The starting design is a 67-residue minibinder that lays two helices and a trailing loop against a bacterial YdhG-like domain-containing protein. Every structure and binding outcome described here is computed from modeled complexes, and none is measured.

Target sequence: MNSKVDFYFTKAKTWQQEIEALRTIVLSPDLAEVLKWGCPCYTLEDKNIVLIHTFKEYCALLFFKGSLLKDPKDILVQQTENVQAARQMRFTSLQEINKLKTVIKAYIKEAIAVEKSGQKVEMEKNNGVCYAG

Starting design: ELSKIQIIKLIAFIGIAIYDFQETFESKYKNKGLSKEELAELFVKQLIIVLKKSLKEYLKEVEDDDQ

Backbone model:
């Protein structure tokens, strides 16, 4: 546990119970907890997997390669049209987080597998031809 | 006026957007046959767009007394 990361949770005035629940769920044997951009970030060998952040109307898990996840529950949100890879899973209550605990863990497991495979957000989104450039 | 906490959150929001942009920029423009100078210019032009949209989105979602 990183003491700078602990500070994020203890100072939270909103979503505190919710983000503490997310922290517990995100704890995975393969992930390190670090502070990035002032937010709790969970990494696999320095590669960003998922991050906790909060907003006025929700708190969220940000999956850095969320576009590569299968998302069978269709719950990932693209925050803006300019965000290529990152996707959010958004929550507005502790009860919602607890209900989705198994789903959250499954998405994190997939995100770890995607990173271990070396997949990148794909350069070939259409039938483009620039392979040698 | 932005508080110190709001500025920290803005930096975080923008930093995440920049990270996402950097990771995917190459794939977006790889098939254009651009020189290094042209790629650098395009990177900066696109980055400015990303930053402006990220700021606009942040301002919709920030709370006045956010922490």
């Amino acid at each position: 546990m990183n003491s700078k990361v602990d500070f994020y949770f203890t100072k939270a005035k909103t979503w505190q119970q919710e983000i503490e629940a997310l922290r517990t769920i995100v704890l995975s044997p393969d992930l390190a907890e670090v502070l990035k951009w002032g937010c709790p970030c969970y990494t696999l060998e320095d590669k960003n997997i998922v991050l906790i952040h909060t907003f006025k109307e929700y708190c969220a898990l940000l999956f850095f390669k969320g576009s590569l996840l299968k998302d069978p529950k269709d719950i990932l949100v693209q925050q803006t049209e300019n965000v290529q890879a990152a996707r959010q899973m958004r929550f507005t209550s502790l009860q919602e987080i607890n209900k989705l605990k198994t789903v959250i863990k499954a998405y994190i497991k997939e995100a770890i597998a995607v990173e271990k495979s070396g997949q990148k957000v794909e350069m070939e989104k259409n039938n483009g031809v620039c392979y040698a450039g | 006026e932005l508080s110190k906490i709001q500025i920290i959150k803005l930096i975080a929001f923008i930093g995440i957007a920049i990270y996402d942009f950097q990771e995917t920029f190459e794939s977006k423009y790889k098939n254009k046959g651009l020189s290094k100078e042209e790629l650098a210019e395009l990177f900066v032009k696109q980055l400015i767009i990303v930053l402006k949209k990220s700021l606009k989105e942040y301002l919709k979602e920030v709370e006045d007394d956010d922490q």

On the binder's first helix, A12, I16 and Y19 gather around target W37, F13 rests on target F55 and Q79, and D20 hydrogen-bonds to the backbone of the target's Q84–A86 loop. The second helix runs past target T80 and N82 to binder E61, which hydrogen-bonds to target Y58 and the backbone of target K56. This design is the first incumbent, the best so far, against which a mutant is compared.

Judged against the incumbent, G15T with V50Y confers diminished predicted binding. Binder G15 originally grazes target W37, and V50 lies against target N82. The mutant has no reliable pose, so crowding by the larger side chains is only a possibility.

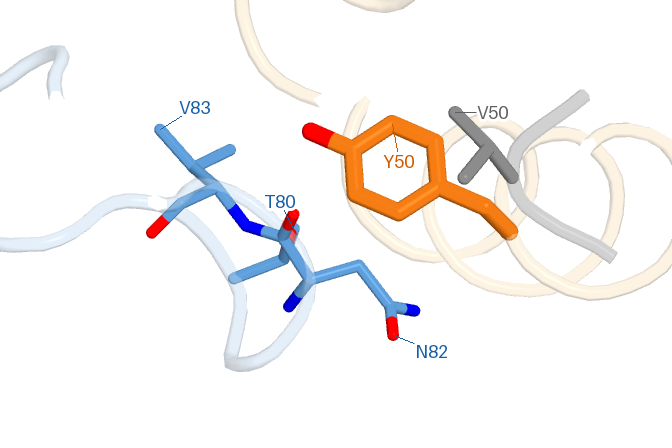
V50Y, laid onto the earlier pose near target T80, N82 and V83, with the old side chain gray, the new one orange and target residues blue. These views use one predicted model apiece and draw its polar contacts as dashes; a bond that most other predictions lack is treated as absent in the text.

The I16V, E63K mutant should bind about as well as the incumbent, which stays. Valine keeps the hydrophobic contact with target W37 and trades target L51 for L62. In the binder's loop, K63 leaves target K56, and nearby E61 loses its hydrogen bonds, at no evident net cost.

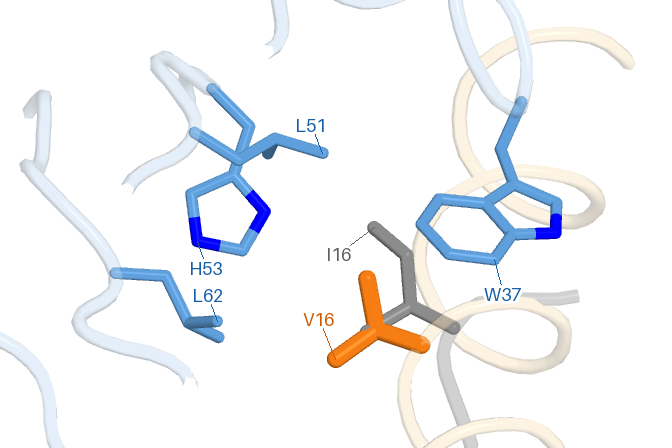
I16V among target W37, L51, H53 and L62.

For F13Q, D20I and K30M together, the prediction is strongly unfavorable. No dependable pose emerges. On the first helix, K30 has no lasting contact to lose, but glutamine removes the ring lying on target F55, and isoleucine cannot accept hydrogen bonds from the target's Q84–A86 backbone. That lost polar anchor is a plausible cause.

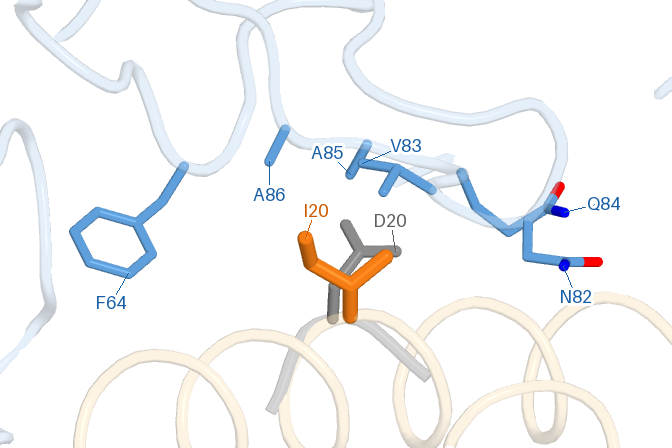
D20I, laid onto the earlier pose beside target V83, Q84, A85 and A86.

Modeling suggests that G15P with D20N loosens binding relative to the incumbent. The mutant cannot be placed with confidence. Proline may distort the first helix near target W37, while asparagine lacks the charge that suits aspartate to the target loop's backbone amides. Either could be responsible.

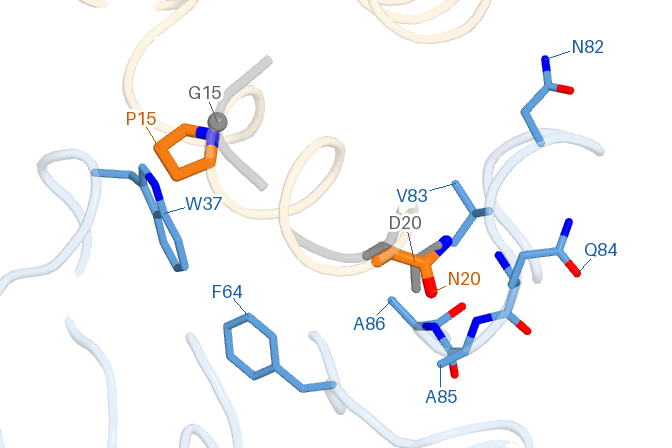
D20N and G15P, laid onto the earlier pose with target W37, F64 and N82–A86.

Assuming the binder acquires S54D and E57K, the complex is expected to be more stable, and this mutant becomes the incumbent. On the second helix, S54 has no steady partner, whereas D54 hydrogen-bonds to target T80 and N82, both good donors for a carboxylate. K57 only brushes target Q79 and T80, where glutamate rested on T80. The pose shifts: binder Y58 and V62 reach target F55 as F13 leaves it, and binder K9 bonds to the backbone of target T54. The aspartate's bonds are an attractive explanation, though the swaps are not separated.

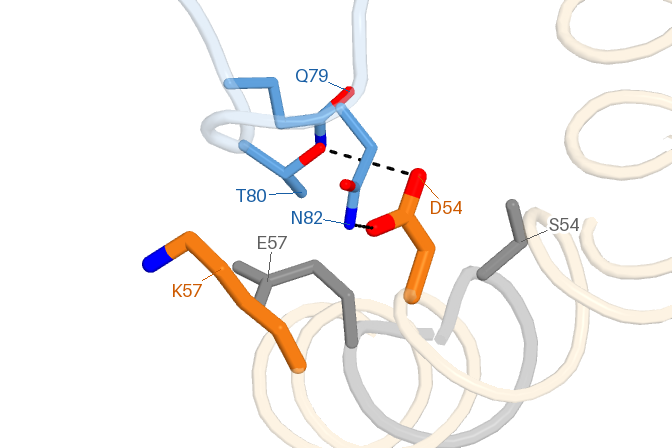
S54D and E57K beside target Q79, T80 and N82.

Following G15A, T24F and I48A, the modeled complex is less stable. A15 gains contact with target W37, and binder position 48 stays clear of the target. Further along the first helix, F24 keeps threonine's contacts with target Q84 and M123 but loses V121. The ring may fit this spot poorly, although the other swaps could share the blame.

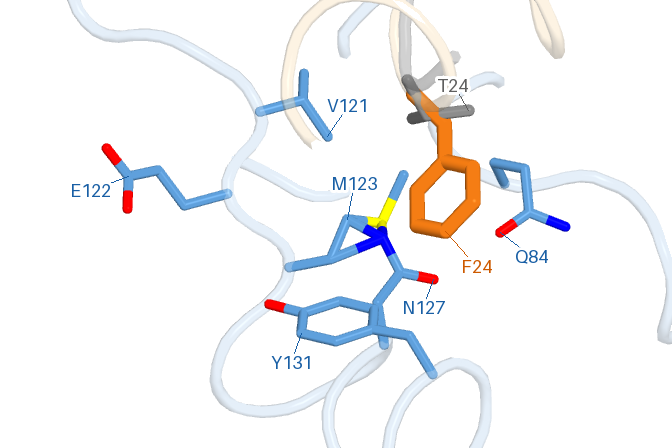
T24F near target Q84, V121 and M123.

Compared with the incumbent, Y58S with E63Q weakens predicted binding. Serine gives up the binder tyrosine's contact with target F55, and binder V62 loses that ring too. Q63 exchanges a salt bridge with target K56 for hydrogen bonds to target T14 and the F55 backbone. These apparently do not repay what is lost.

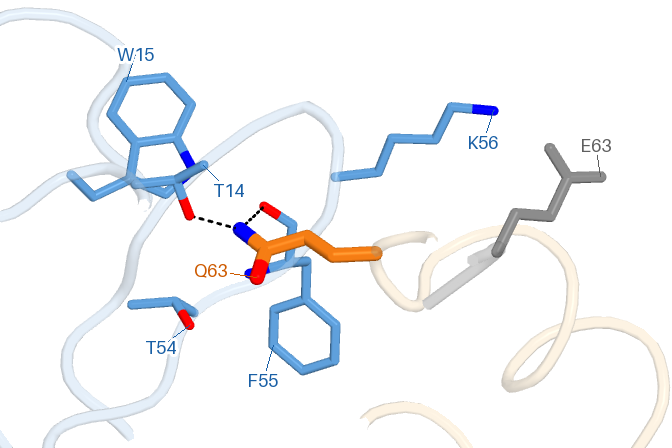
E63Q near target T14, F55 and K56, with the old binder laid onto the new pose.

The I8M, E61L mutant should bind less tightly than the incumbent. Binder position 8 loses only a glancing touch on target W37. L61 lies against target F55, but the glutamate's hydrogen bonds to target Y58 and Q79 vanish, along with its backbone bond to K56 and binder K9's bonds to target T54. Hydrophobic contact seems a poor substitute for this polar network.

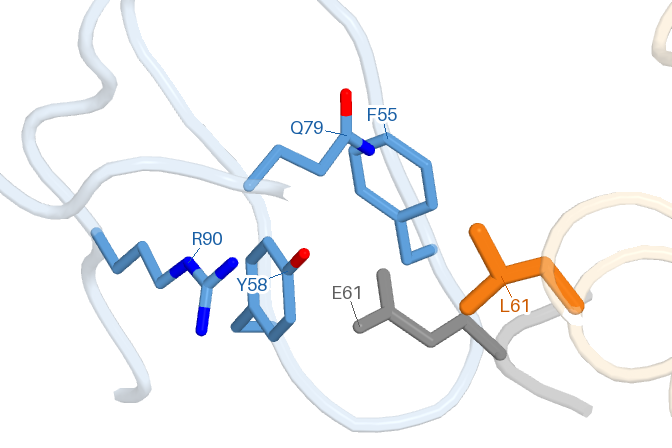
E61L among target F55, Y58, Q79 and R90.

For Q46M with E63K, the prediction is favorable, and both swaps carry forward. M46, on the second helix, lightly touches target M123 where glutamine made no steady contact, while K63 gives up the salt bridge to target K56. The pose shifts, returning binder A12 to target W37 and F13 to target F55, and letting Y19 hydrogen-bond to target N48. The swapped residues' own contacts explain little, so the gain may lie in this reseating.

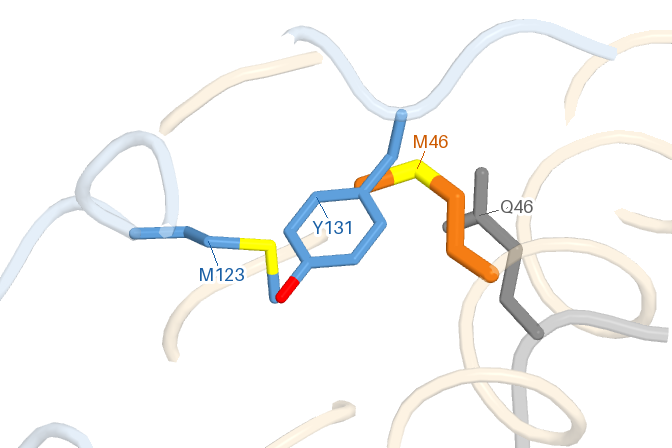
Q46M beside target M123 and Y131.

Modeling suggests that G15I, T24V and K45Y greatly loosen binding versus the incumbent. No trustworthy pose results. Binder T24 had nestled among target Q84, V121 and M123, with a backbone bond to M123, and valine keeps its shape but not its hydroxyl. Isoleucine adds bulk near target W37, while binder K45 had no regular partner. Every mutant that replaces G15 fares worse, hinting at tight space, but none changes it alone.

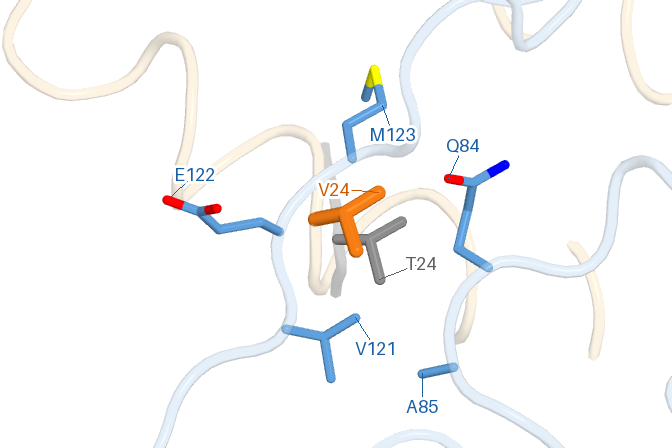
T24V near target Q84, A85, V121 and M123.

If the binder acquires F13A and K57E, the complex is predicted to be more stable, making this the new incumbent. A13 still touches target F55 but releases Q79, and binder E57 stays on target T80 without lysine's bond to the Q79 backbone. Binder Y58 now reaches target Q79, and E61 regains its backbone bond to target K56. Removing the bulky ring may let the second helix settle.

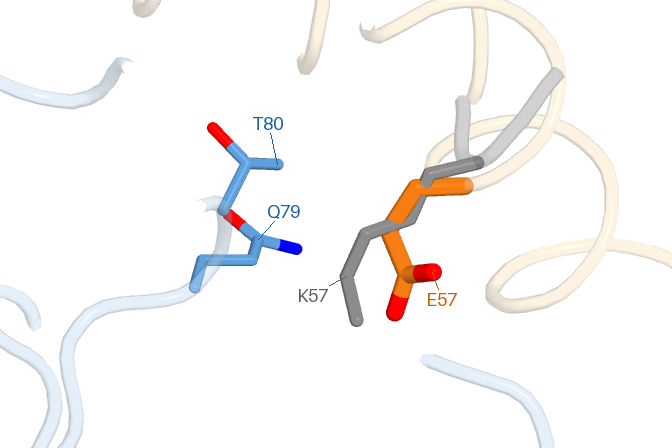
K57E beside target Q79 and T80.

Following I16Y, F25V and E61R, the computed complex is far less stable. Its geometry is uncertain, but each swap disturbs an existing contact. Tyrosine may overfill the space among target W37, L51 and L62, valine shortens the reach toward target M123, and arginine reverses the charge of a glutamate that bonds to target Y58 near the positive R90.

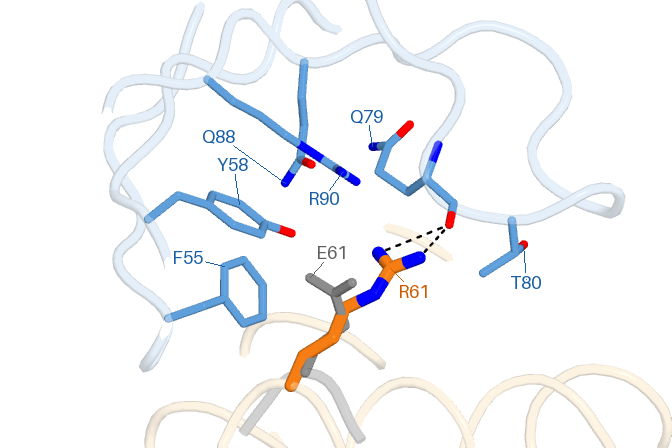
E61R among target F55, Y58, Q79 and R90.

Judged against the incumbent, S27E, V50I and E57K confer improved predicted binding, and all are kept. Where serine touched only target E122, binder E27 stretches along K120, V121 and E122, despite the like charge of the last. I50 stays on target N82 and K57 on target T80, while binder M46 settles against target M123. No swap can be singled out. Position 57 has now changed in both directions within improved mutants, so its charge seems not to be decisive.

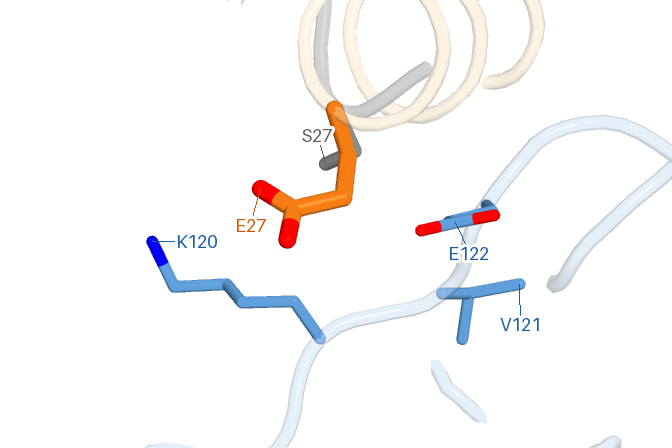
S27E alongside target K120, V121 and E122.

The K28L, K53I, D64V mutant should bind much less tightly than the incumbent. It finds no convincing pose. Binder K28 had lain along target M123 and K125 and bonded to the E124 backbone, D64 had formed a salt bridge with target K56, and K53 had skimmed target N82 and C130. Hydrophobic side chains cannot supply such polar links, which may account for the drop.

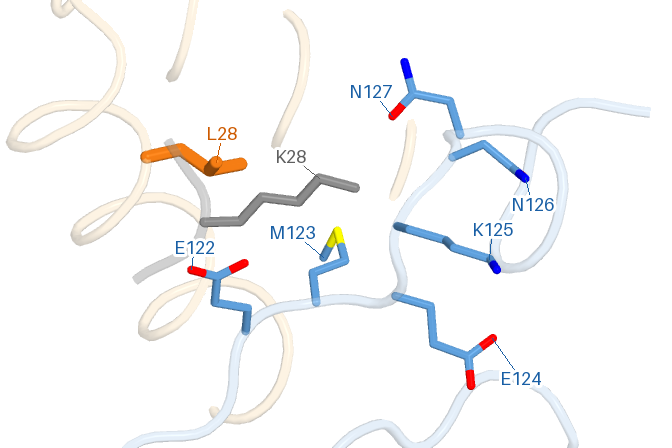
K28L, laid onto the earlier pose beside target M123, E124 and K125.

For E27S with D64N, the prediction is essentially no effect, and the incumbent stays. S27 falls back to touching target E122, and N64 rests on target K56 and E57 without the salt bridge. Neither binder charge appears essential, unless the two swaps offset each other.

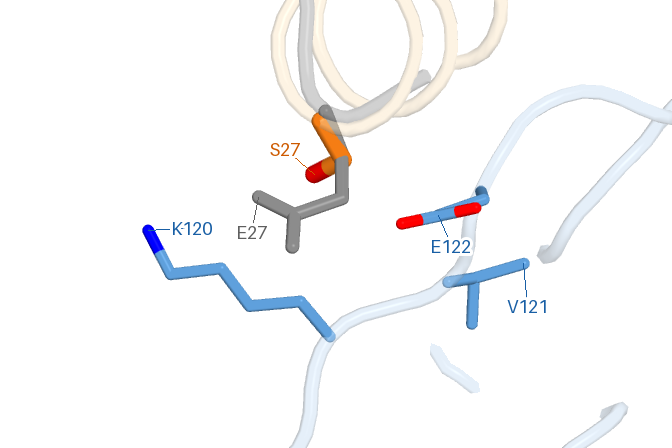
E27S alongside target K120, V121 and E122.

The modeled complex suggests that E61W with V62F loosens binding versus the incumbent. Both new rings lie on target F55, as their predecessors did, and the backbone bond to target K56 survives. Tryptophan, however, forfeits the hydrogen bonds to target Y58 and Q79 and the salt bridge to R90, and binder Y58 leaves target Q79 and T80. As with leucine and arginine, the result fits a site that prefers a carboxylate.

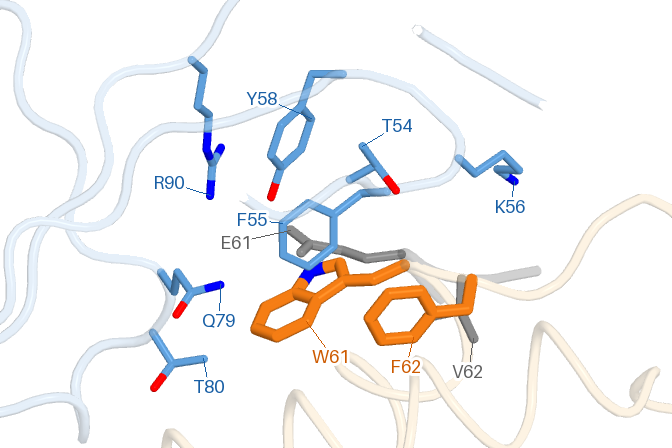
E61W and V62F among target F55, K56, Y58, Q79 and R90.

The best design overall is the incumbent formed by S27E, V50I and E57K, which also inherits F13A, Q46M, S54D and E63K. It is predicted to bind far better than the start, with a confidently modeled interface.

Final design: ELSKIQIIKLIAAIGIAIYDFQETFEEKYKNKGLSKEELAELFVKMLIIILKKDLKKYLKEVKDDDQ

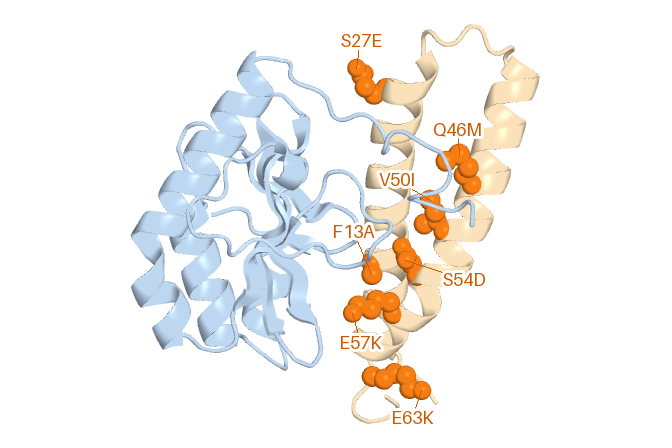
The whole final complex, with the target pale blue, the binder pale orange and side chains that differ from the start as orange spheres.

The predictions favor a binder that combines fitted hydrophobic contacts with well-placed carboxylates, although the swaps come in groups and each position's role is inferred. Binder A12, I16 and Y19 cover target W37, a small A13 and V62 suffice at target F55, and F21, T24, F25 and M46 surround target M123, with binder K28 bonding to the adjacent backbone. Acidic side chains are favored at D20 for the target's Q84–A86 backbone, at D54 for target T80 and N82, and at E61 for target Y58, Q79 and R90. Charge seems more negotiable at binder positions 27, 57, 63 and 64. The models argue against enlarging G15, putting aromatic rings at 16, 24 or 50, shrinking binder Y58, and trading the polar anchors for hydrophobic bulk.